The target is a phage tail assembly protein from Enterobacterales, and the binder is a nanobody. Residues are numbered sequentially along each chain as shown.

Target sequence: MQFTETGTLAYGVQHNGVIHRDFEIRLQTVGDEIEVVAEVGSDIVDANFTVHLLARTLLRLGSIPAEEITPELLKDNLIYEDYTALLKAGRGAKKKLMDMKNGSETTDSTASSSASSDSLKPTSDA

Starting nanobody, the first working design: QVQLVESGGGLVQPGGSLRLSCAASRSISDVNIAGWYRQAPGKERESVASHFLFGTTAYADSVKGRFTISRDNAKNTVYLQMNSLKPEDTAVYYCTTVFPYEPDSSWGQGTQVTVSS

This is the structural model for those sequences.
């Protein structure tokens, strides 16, 4: 079972003259960490490591072929707003996992709400 | 928001050892990266050692075999064991953490390590 979150980028990513905005992102795995560390080595810049993780965990970005969703594509195209939107979506996918472990209820139709278990729970204190 | 406090720095002779500690104000069991950086006077800050979420580690070439990063999740603490210290290891050492899905890293204030005869 794979927990994912979907969304729409505000600006989108240009690929071959087309702007792609719709996305789906999954949780990172052990394999993602191993591969990203191999790619970036010991020179850890927060954005660089994170962009490599995003490139691996984006299951879909518009109609871009999966093998072409690369760290370079993201580095060249993500404006800060879209970068933070992807991170927020990662938090959403993690929240779905945490809600399943805690036995959280869903109140919506199963088909339309599978991507988010949501706002019926109060947020914790800041 | 996490506060990081480094300790364990000091003056040591070449060939000596020090163990740096970095205490975190919240759980570090799920951080993507726990790391140590250092900055010598007049030089750029450089990565020294990193410990990743699933246990992968990485080291700068200059410290491989001499330094070991580890963490104790029960104590919310990251360690840097520094052995066979050299004068070129003299620097302020900074602890950093990157949590999953958060846009910014957190940094401590640093602890001075001086290696001199």
């Amino acid at each position: 079972m794979q927990f994912t979150e979907t969304g729409t980028l505000a600006y989108g990513v240009q690929h071959n003259g087309v702007i792609h905005r719709d996305f789906e992102i999954r949780l990172q795995t052990v394999g993602d960490e191993i591969e990203v560390v191999a790619e970036v080595g010991s020179d850890i810049v927060d954005a660089n490591f994170t962009v490599h993780l995003l490139a691996r965990t984006l299951l879909r970005l518009g109609s871009i072929p999966a093998e072409e969703i690369t760290p370079e594509l993201l580095k060249d195209n993500l404006i800060y707003e879209d970068y933070t939107a992807l991170l927020k979506a990662g938090r959403g996918a993690k929240k779905k996992l945490m809600d399943m472990k805690n036995g959280s209820e869903t109140t919506d139709s199963t088909a339309s709400s599978s991507a988010s278990s949501d706002s019926l729970k109060p947020t914790s204190d800041a | 928001q996490v506060q990081l406090v480094e300790s364990g720095g000091g003056l040591v002779q070449p060939g000596g050892s020090l163990r740096l500690s970095c205490a975190a104000s919240r759980s570090i069991s799920d951080v993507n990266i726990a790391g140590w950086y250092r900055q010598a006077p007049g030089k750029e800050r450089e990565s020294v050692a990193s410990h990743f979420l699933f246990g992968t580690t990485a080291y700068a070439d200059s410290v491989k075999g001499r330094f070991t990063i580890s963490r104790d999740n029960a104590k919310n603490t990251v360690y840097l064991q520094m052995n066979s210290l050299k004068p070129e290891d003299t620097a302020v050492y900074y602890c950093t953490t990157v949590f999953p899905y958060e846009p910014d890293s957190s940094w401590g204030q640093g602890t001075q390590v001086t290696v001199s005869s």

Both the structures and the verdicts on binding below are computed predictions, and no experiment stands behind them.

### Design 1: T56W + A58V + D104R

Two substitutions fell in CDR2 and one in CDR3. Thr56 hydrogen-bonded to target Glu33 through both backbone and side chain and lay against Val37. Ala58 rested on target Ser42, while Asp104 made only slight contact with target Asp46. Predicted binding was reduced, and the working design stayed as it was. No reliable pose was predicted, so the new contacts are unknown. One likely factor was Trp56, which is far bulkier than Thr and lacks its hydroxyl.

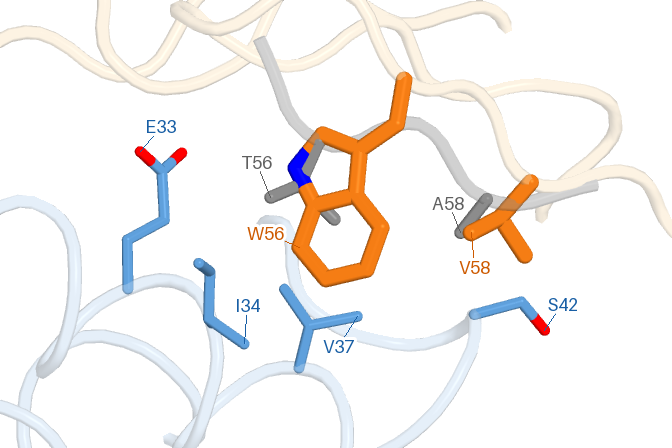
Close-up of T56W and A58V, with the old side chains in gray, the new ones in orange and target residues Glu33, Ile34, Val37 and Ser42 in blue. Each close-up shows one of several predicted models, with close polar atoms joined by dashes; some don't hold up in repeat predictions, and the text doesn't count them.

### Design 2: F54Y

Phe54, in CDR2, covered target Gln28, Thr29, Val30 and Glu33, and its backbone hydrogen-bonded to Glu33. With Tyr there instead, predicted binding was essentially unchanged, and the substitution was not carried forward. Tyr54 kept the backbone bond and every contact except the one with Gln28. Tyr is also aromatic and nearly the same size, which probably explains the small effect.

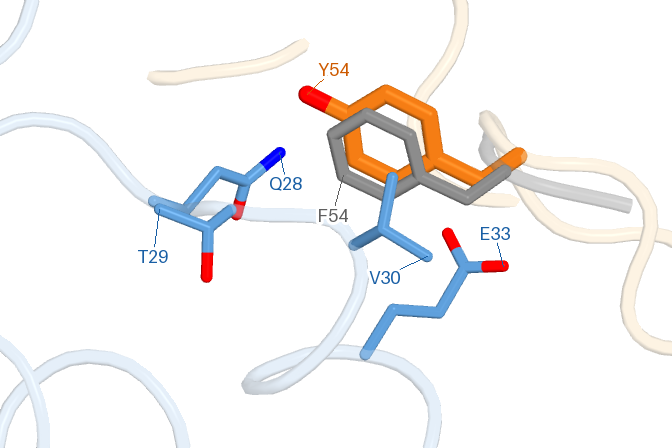
Close-up of F54Y beside target residues Gln28, Thr29, Val30 and Glu33.

### Design 3: F54I + T56N + Y101T

Phe54 and Thr56 held the target Glu33 region as described above. Tyr101, in CDR3, lay against target Gly90 and Arg91 and made a backbone hydrogen bond to Arg91. This design scored far below the working design, which was kept. The model gave no trustworthy pose. Two aromatic rings were lost at once, at 54 and 101, and that is a plausible cause, though the three substitutions cannot be separated.

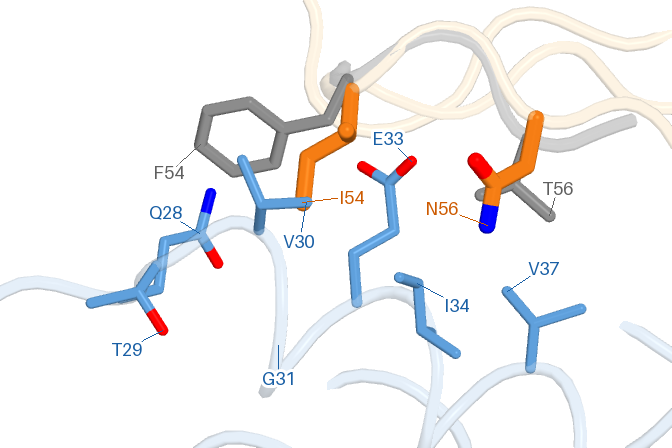
Close-up of F54I and T56N, laid onto the earlier design's pose, with target residues Gln28, Thr29, Val30, Gly31, Glu33, Ile34 and Val37.

### Design 4: D30A + F52M + L53Q + Y59I

Asp30, in CDR1, had no steady contact with the target. In CDR2, Phe52 filled a patch formed by target Glu33, Val37, Ile44 and Phe49, Leu53 made a backbone hydrogen bond to Glu33, and Tyr59 grazed Ser42. The result was a large predicted loss, so nothing was carried forward. Without a dependable pose the cause stays open, but swapping the flat ring of Phe52 for flexible Met may have contributed.

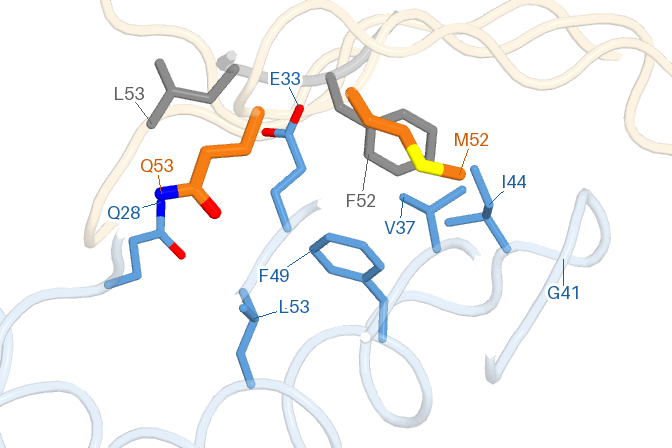
Close-up of F52M and L53Q, laid onto the earlier design's pose, with target residues Gln28, Glu33, Val37, Gly41, Ile44, Phe49 and Leu53.

### Design 5: I33V + F54I + Y59F + E102K

Ile33, in CDR1, sat against target Ile44 and Phe49. Phe54 and Tyr59 made the CDR2 contacts already described, and Glu102, in CDR3, lightly touched target Leu87 and Arg91. The combination was predicted to weaken binding, and the working design remained in place. Again the pose was too uncertain to read. E102K put a positive charge near target Arg91, also positive, and repulsion there is one reasonable suspicion.

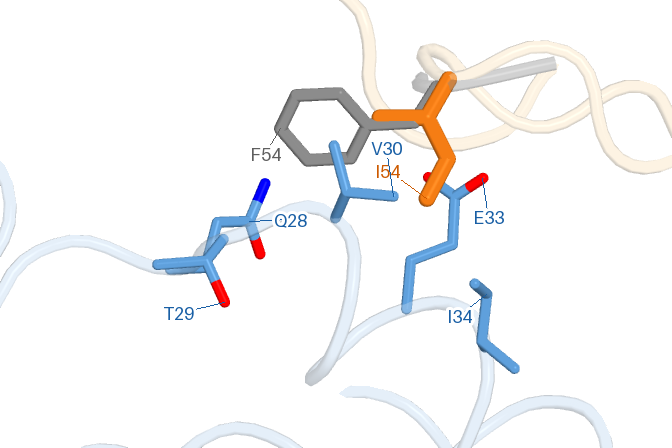
Close-up of F54I, laid onto the earlier design's pose, with target residues Gln28, Thr29, Val30, Glu33 and Ile34.

### Design 6: D30T + F52L + Y59R + E102Q

All four positions have appeared before: Asp30 without steady contact, Phe52 in its patch, Tyr59 near target Ser42 and Glu102 near target Arg91. Predicted binding was greatly reduced, and the substitutions were dropped. No pose could be trusted. Leu52 is hydrophobic but has no aromatic ring, and Gln102 has no charge to offer Arg91; either loss may have mattered.

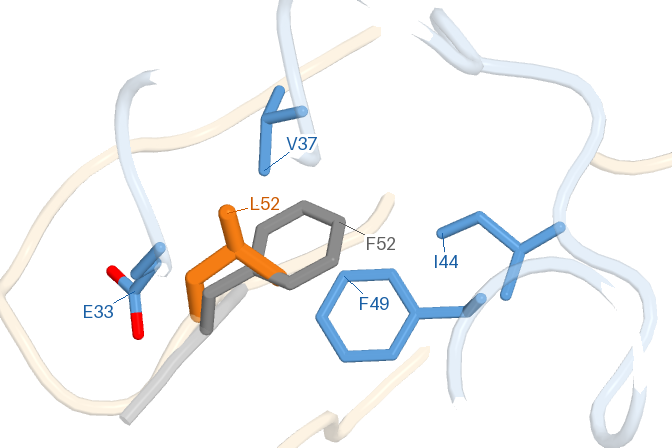
Close-up of F52L, laid onto the earlier design's pose, with target residues Glu33, Val37, Ile44 and Phe49.

### Design 7: N32L + T56S + V98F + S105F

Asn32, in CDR1, hydrogen-bonded to target Gln28, and Thr56 to Glu33. In CDR3, Val98 brushed target Asp46, while Ser105 hydrogen-bonded to Asp46 through backbone and side chain. This design scored below the working design, which did not change. Its contacts could not be read with confidence. N32L and S105F both replaced polar side chains facing polar target residues with hydrophobic ones, a likely cost.

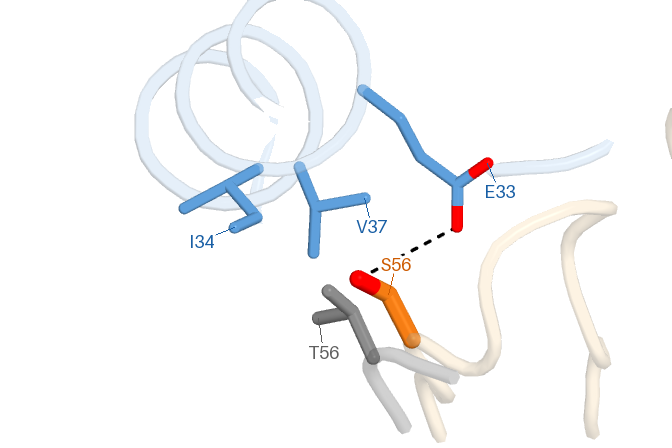
Close-up of T56S beside target residues Glu33, Ile34 and Val37.

### Design 8: T56L + Y101W + P103D + D104K

Thr56 and Tyr101 had the contacts given earlier. Pro103 lightly met target Tyr80 and Leu87, and Asp104 did the same with Asp46. A predicted loss followed, and the working design was retained. The predicted pose was unreliable. Leu56 could not replace the side-chain hydrogen bond from Thr56 to Glu33, which may be part of the reason.

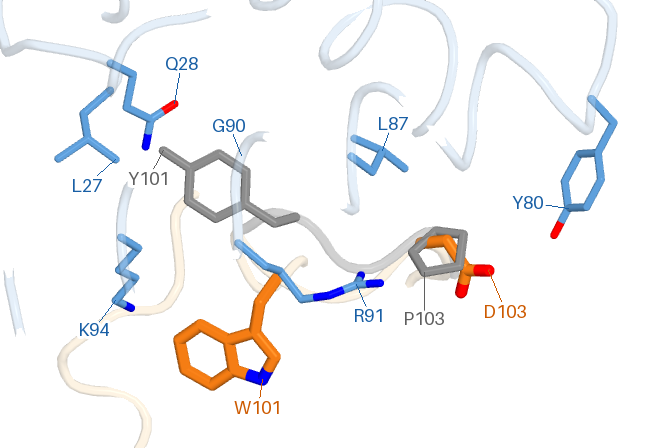
Close-up of Y101W and P103D, laid onto the earlier design's pose, with target residues Leu27, Gln28, Tyr80, Leu87, Gly90, Arg91 and Lys94.

### Design 9: V98R

Val98 had only slight contact with target Asp46. Arg in its place was predicted to weaken binding, and it was not kept. The pose was uncertain, and the available contacts do not explain the result: a positive charge near Asp46 might have been expected to help.

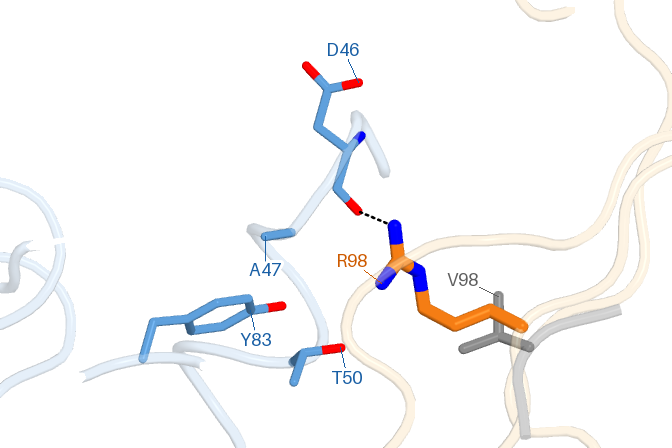
Close-up of V98R beside target residues Asp46, Ala47, Thr50 and Tyr83.

### Design 10: F52Y + T56S + V98R

The same Arg98 was now joined by two CDR2 substitutions, at Phe52 in its patch and at Thr56 beside target Glu33. There was a large predicted gain, and all three substitutions entered the working design. The pose shifted. Tyr52 kept Glu33, Val37 and Phe49 but not Ile44, and Ser56 kept both hydrogen bonds to Glu33. Arg98 lay against Asp46 and hydrogen-bonded to target Thr50 and Tyr83. Opposite charges at Arg98 and Asp46 probably helped, but only in this company, since V98R alone had scored worse.

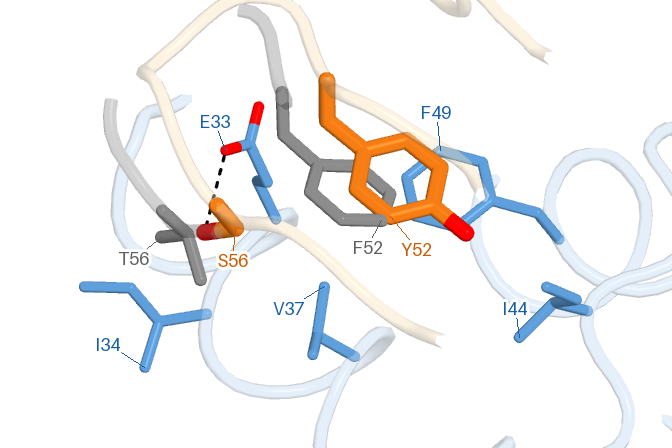
Close-up of F52Y and T56S beside target residues Glu33, Ile34, Val37, Ile44 and Phe49.

### Design 11: D30K + A58Q + Y101L + E102Y

In the new pose, Asp30 still lacked steady contact, and Ala58 sat loosely near target Gly41 and Ile44. Tyr101 covered Gly90, Arg91 and Lys94 and hydrogen-bonded to the backbone of Gln28, and Glu102 formed a salt bridge with Arg91. Predicted binding was far worse, and the working design stood. No reliable pose emerged. Tyr102 could not form that salt bridge, and Leu101 lacked an aromatic ring, so both are suspects.

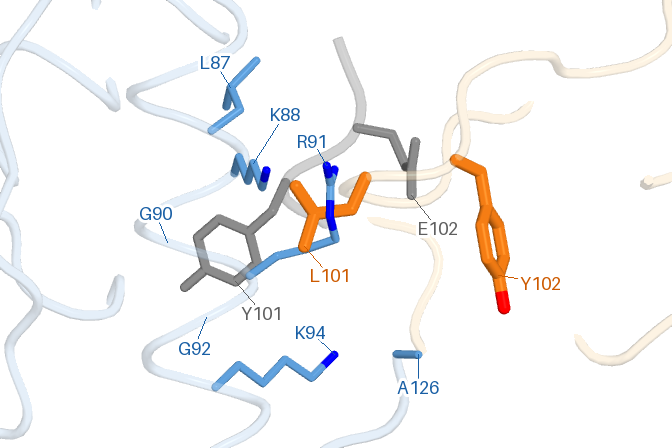
Close-up of Y101L and E102Y, laid onto the earlier design's pose, with target residues Leu87, Lys88, Gly90, Arg91, Gly92, Lys94 and Ala126.

### Design 12: N32Q

Asn32 still hydrogen-bonded to target Gln28. Replacing it with Gln improved predicted binding, and the substitution was carried forward. Gln32 kept that bond and also lay against target Phe49. Its longer side chain, with the same amide group, likely allowed both.

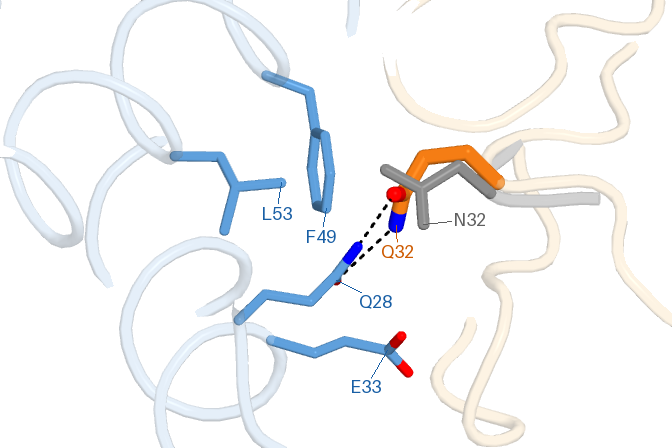
Close-up of N32Q beside target residues Gln28, Glu33, Phe49 and Leu53.

### Design 13: Y101F

Tyr101 lay against target Gly90, Arg91 and Lys94, with its backbone bonded to Arg91. Phe differs only by lacking the hydroxyl, yet the design scored far below the working design and was set aside. Phe101 kept the backbone bond but moved toward target Leu53, Leu54 and Leu87, losing Lys94. Arg98 gained a salt bridge with Asp46 but lost its bonds to Thr50 and Tyr83. These mixed changes do not clearly explain so large a drop.

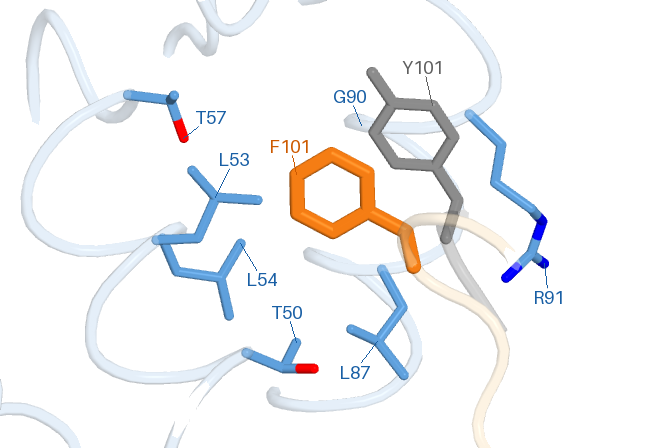
Close-up of Y101F beside target residues Thr50, Leu53, Leu54, Thr57, Leu87, Gly90 and Arg91.

### Design 14: L53I

The binder's Leu53 contributed a backbone hydrogen bond to target Glu33. Ile in its place brought a large predicted loss, and Leu was kept. The pose shifted, the backbone bond vanished, and Tyr37 of the binder lost its contacts with Asp46. Ile has the same size and hydrophobicity but branches nearer the backbone, which may have disturbed the loop.

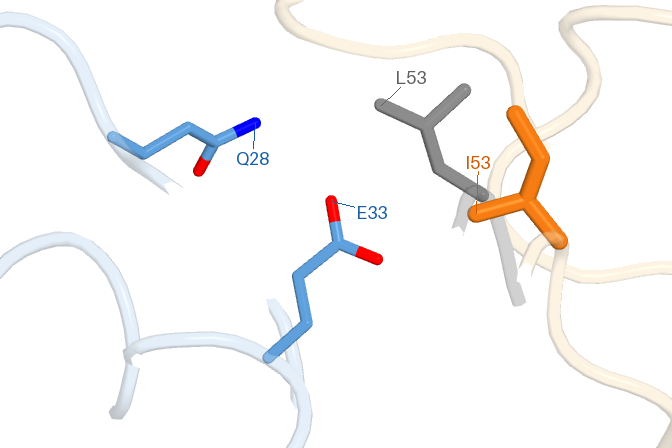
Close-up of L53I beside target residues Gln28 and Glu33.

### Design 15: F54D + A58T + T96A + Y101T

Phe54 and Tyr101 were both in broad contact with the target, whereas Ala58 and Thr96 touched it only lightly, the latter at Asp46. Predicted binding was far weaker, and the working design was unchanged. The pose was not dependable. F54D set a negative charge near target Glu33, also negative, which is a probable contributor.

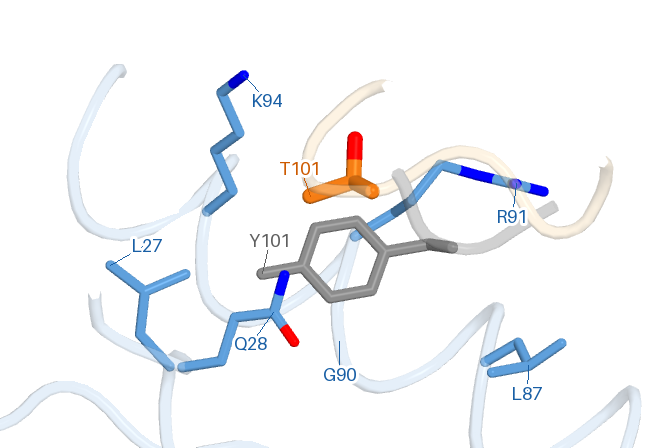
Close-up of Y101T beside target residues Leu27, Gln28, Leu87, Gly90, Arg91 and Lys94.

### Design 16: I33N + P100L + Y101F + S105K

Ile33 lay against target Asp46 and Phe49, Pro100 had no steady contact, Tyr101 covered Gly90, Arg91 and Lys94, and Ser105 hydrogen-bonded to Asp46. Together the four substitutions were predicted to strengthen binding, and all became part of the working design. Asn33 hydrogen-bonded to Asp46, Lys105 lay against it, and Arg98 formed a salt bridge with it. Phe101 kept its earlier contacts and added Leu27, while Leu100 just reached Gln28. More polar and positive groups around Asp46 may account for the gain, but no single substitution can be credited.

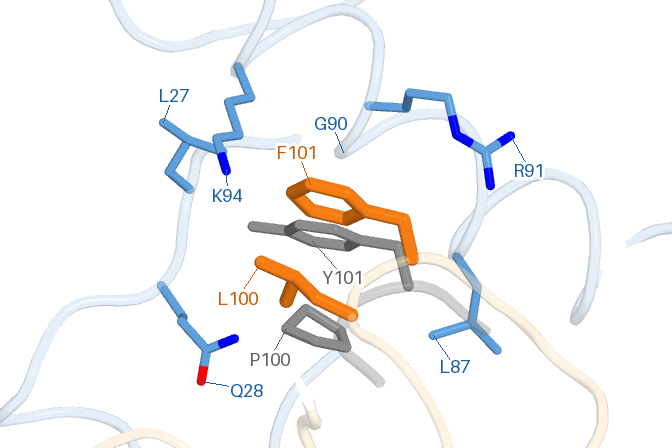
Close-up of Y101F and P100L beside target residues Leu27, Gln28, Leu87, Gly90, Arg91 and Lys94.

This last design was the best overall, with predicted binding far above the starting nanobody's.

Final sequence: QVQLVESGGGLVQPGGSLRLSCAASRSISDVQNAGWYRQAPGKERESVASHYLFGSTAYADSVKGRFTISRDNAKNTVYLQMNSLKPEDTAVYYCTTRFLFEPDKSWGQGTQVTVSS

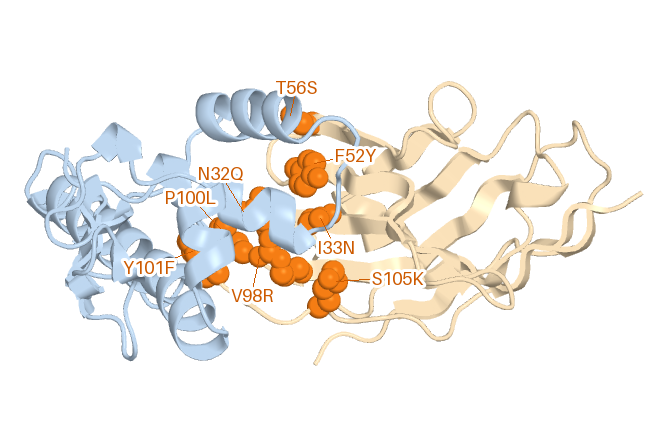
The whole final complex, with the target in pale blue, the binder in pale orange and the side chains that differ from the start as orange spheres.

### What this target wants from a binder

The predictions favored a CDR2 built around target Glu33. Position 54 wanted an aromatic side chain: Phe and Tyr scored alike, while designs with Ile or Asp fell. Position 52 also seemed to favor an aromatic, with Tyr present in the large gain and Met and Leu only in losing combinations. Leu53 was best left alone, as even Ile was costly. Position 56 suited a small hydroxyl side chain, Thr or Ser, though Ser also appeared in one losing group.

Around target Asp46, the predictions favored polar or positive groups: Asn33, Arg98 and Lys105. The evidence comes from combinations, and Arg98 alone scored worse. Gln32 has firmer support, having improved the prediction by itself.

Near target Arg91, Glu102 was worth keeping, since every design that replaced it lost. Position 101 favored an aromatic, but which one depended on its surroundings: Phe failed alone and succeeded in company, and the one design with Trp lost. The main things to avoid are a negative charge beside Glu33, a positive one beside Arg91, and the loss of aromatic rings at 52, 54 and 101.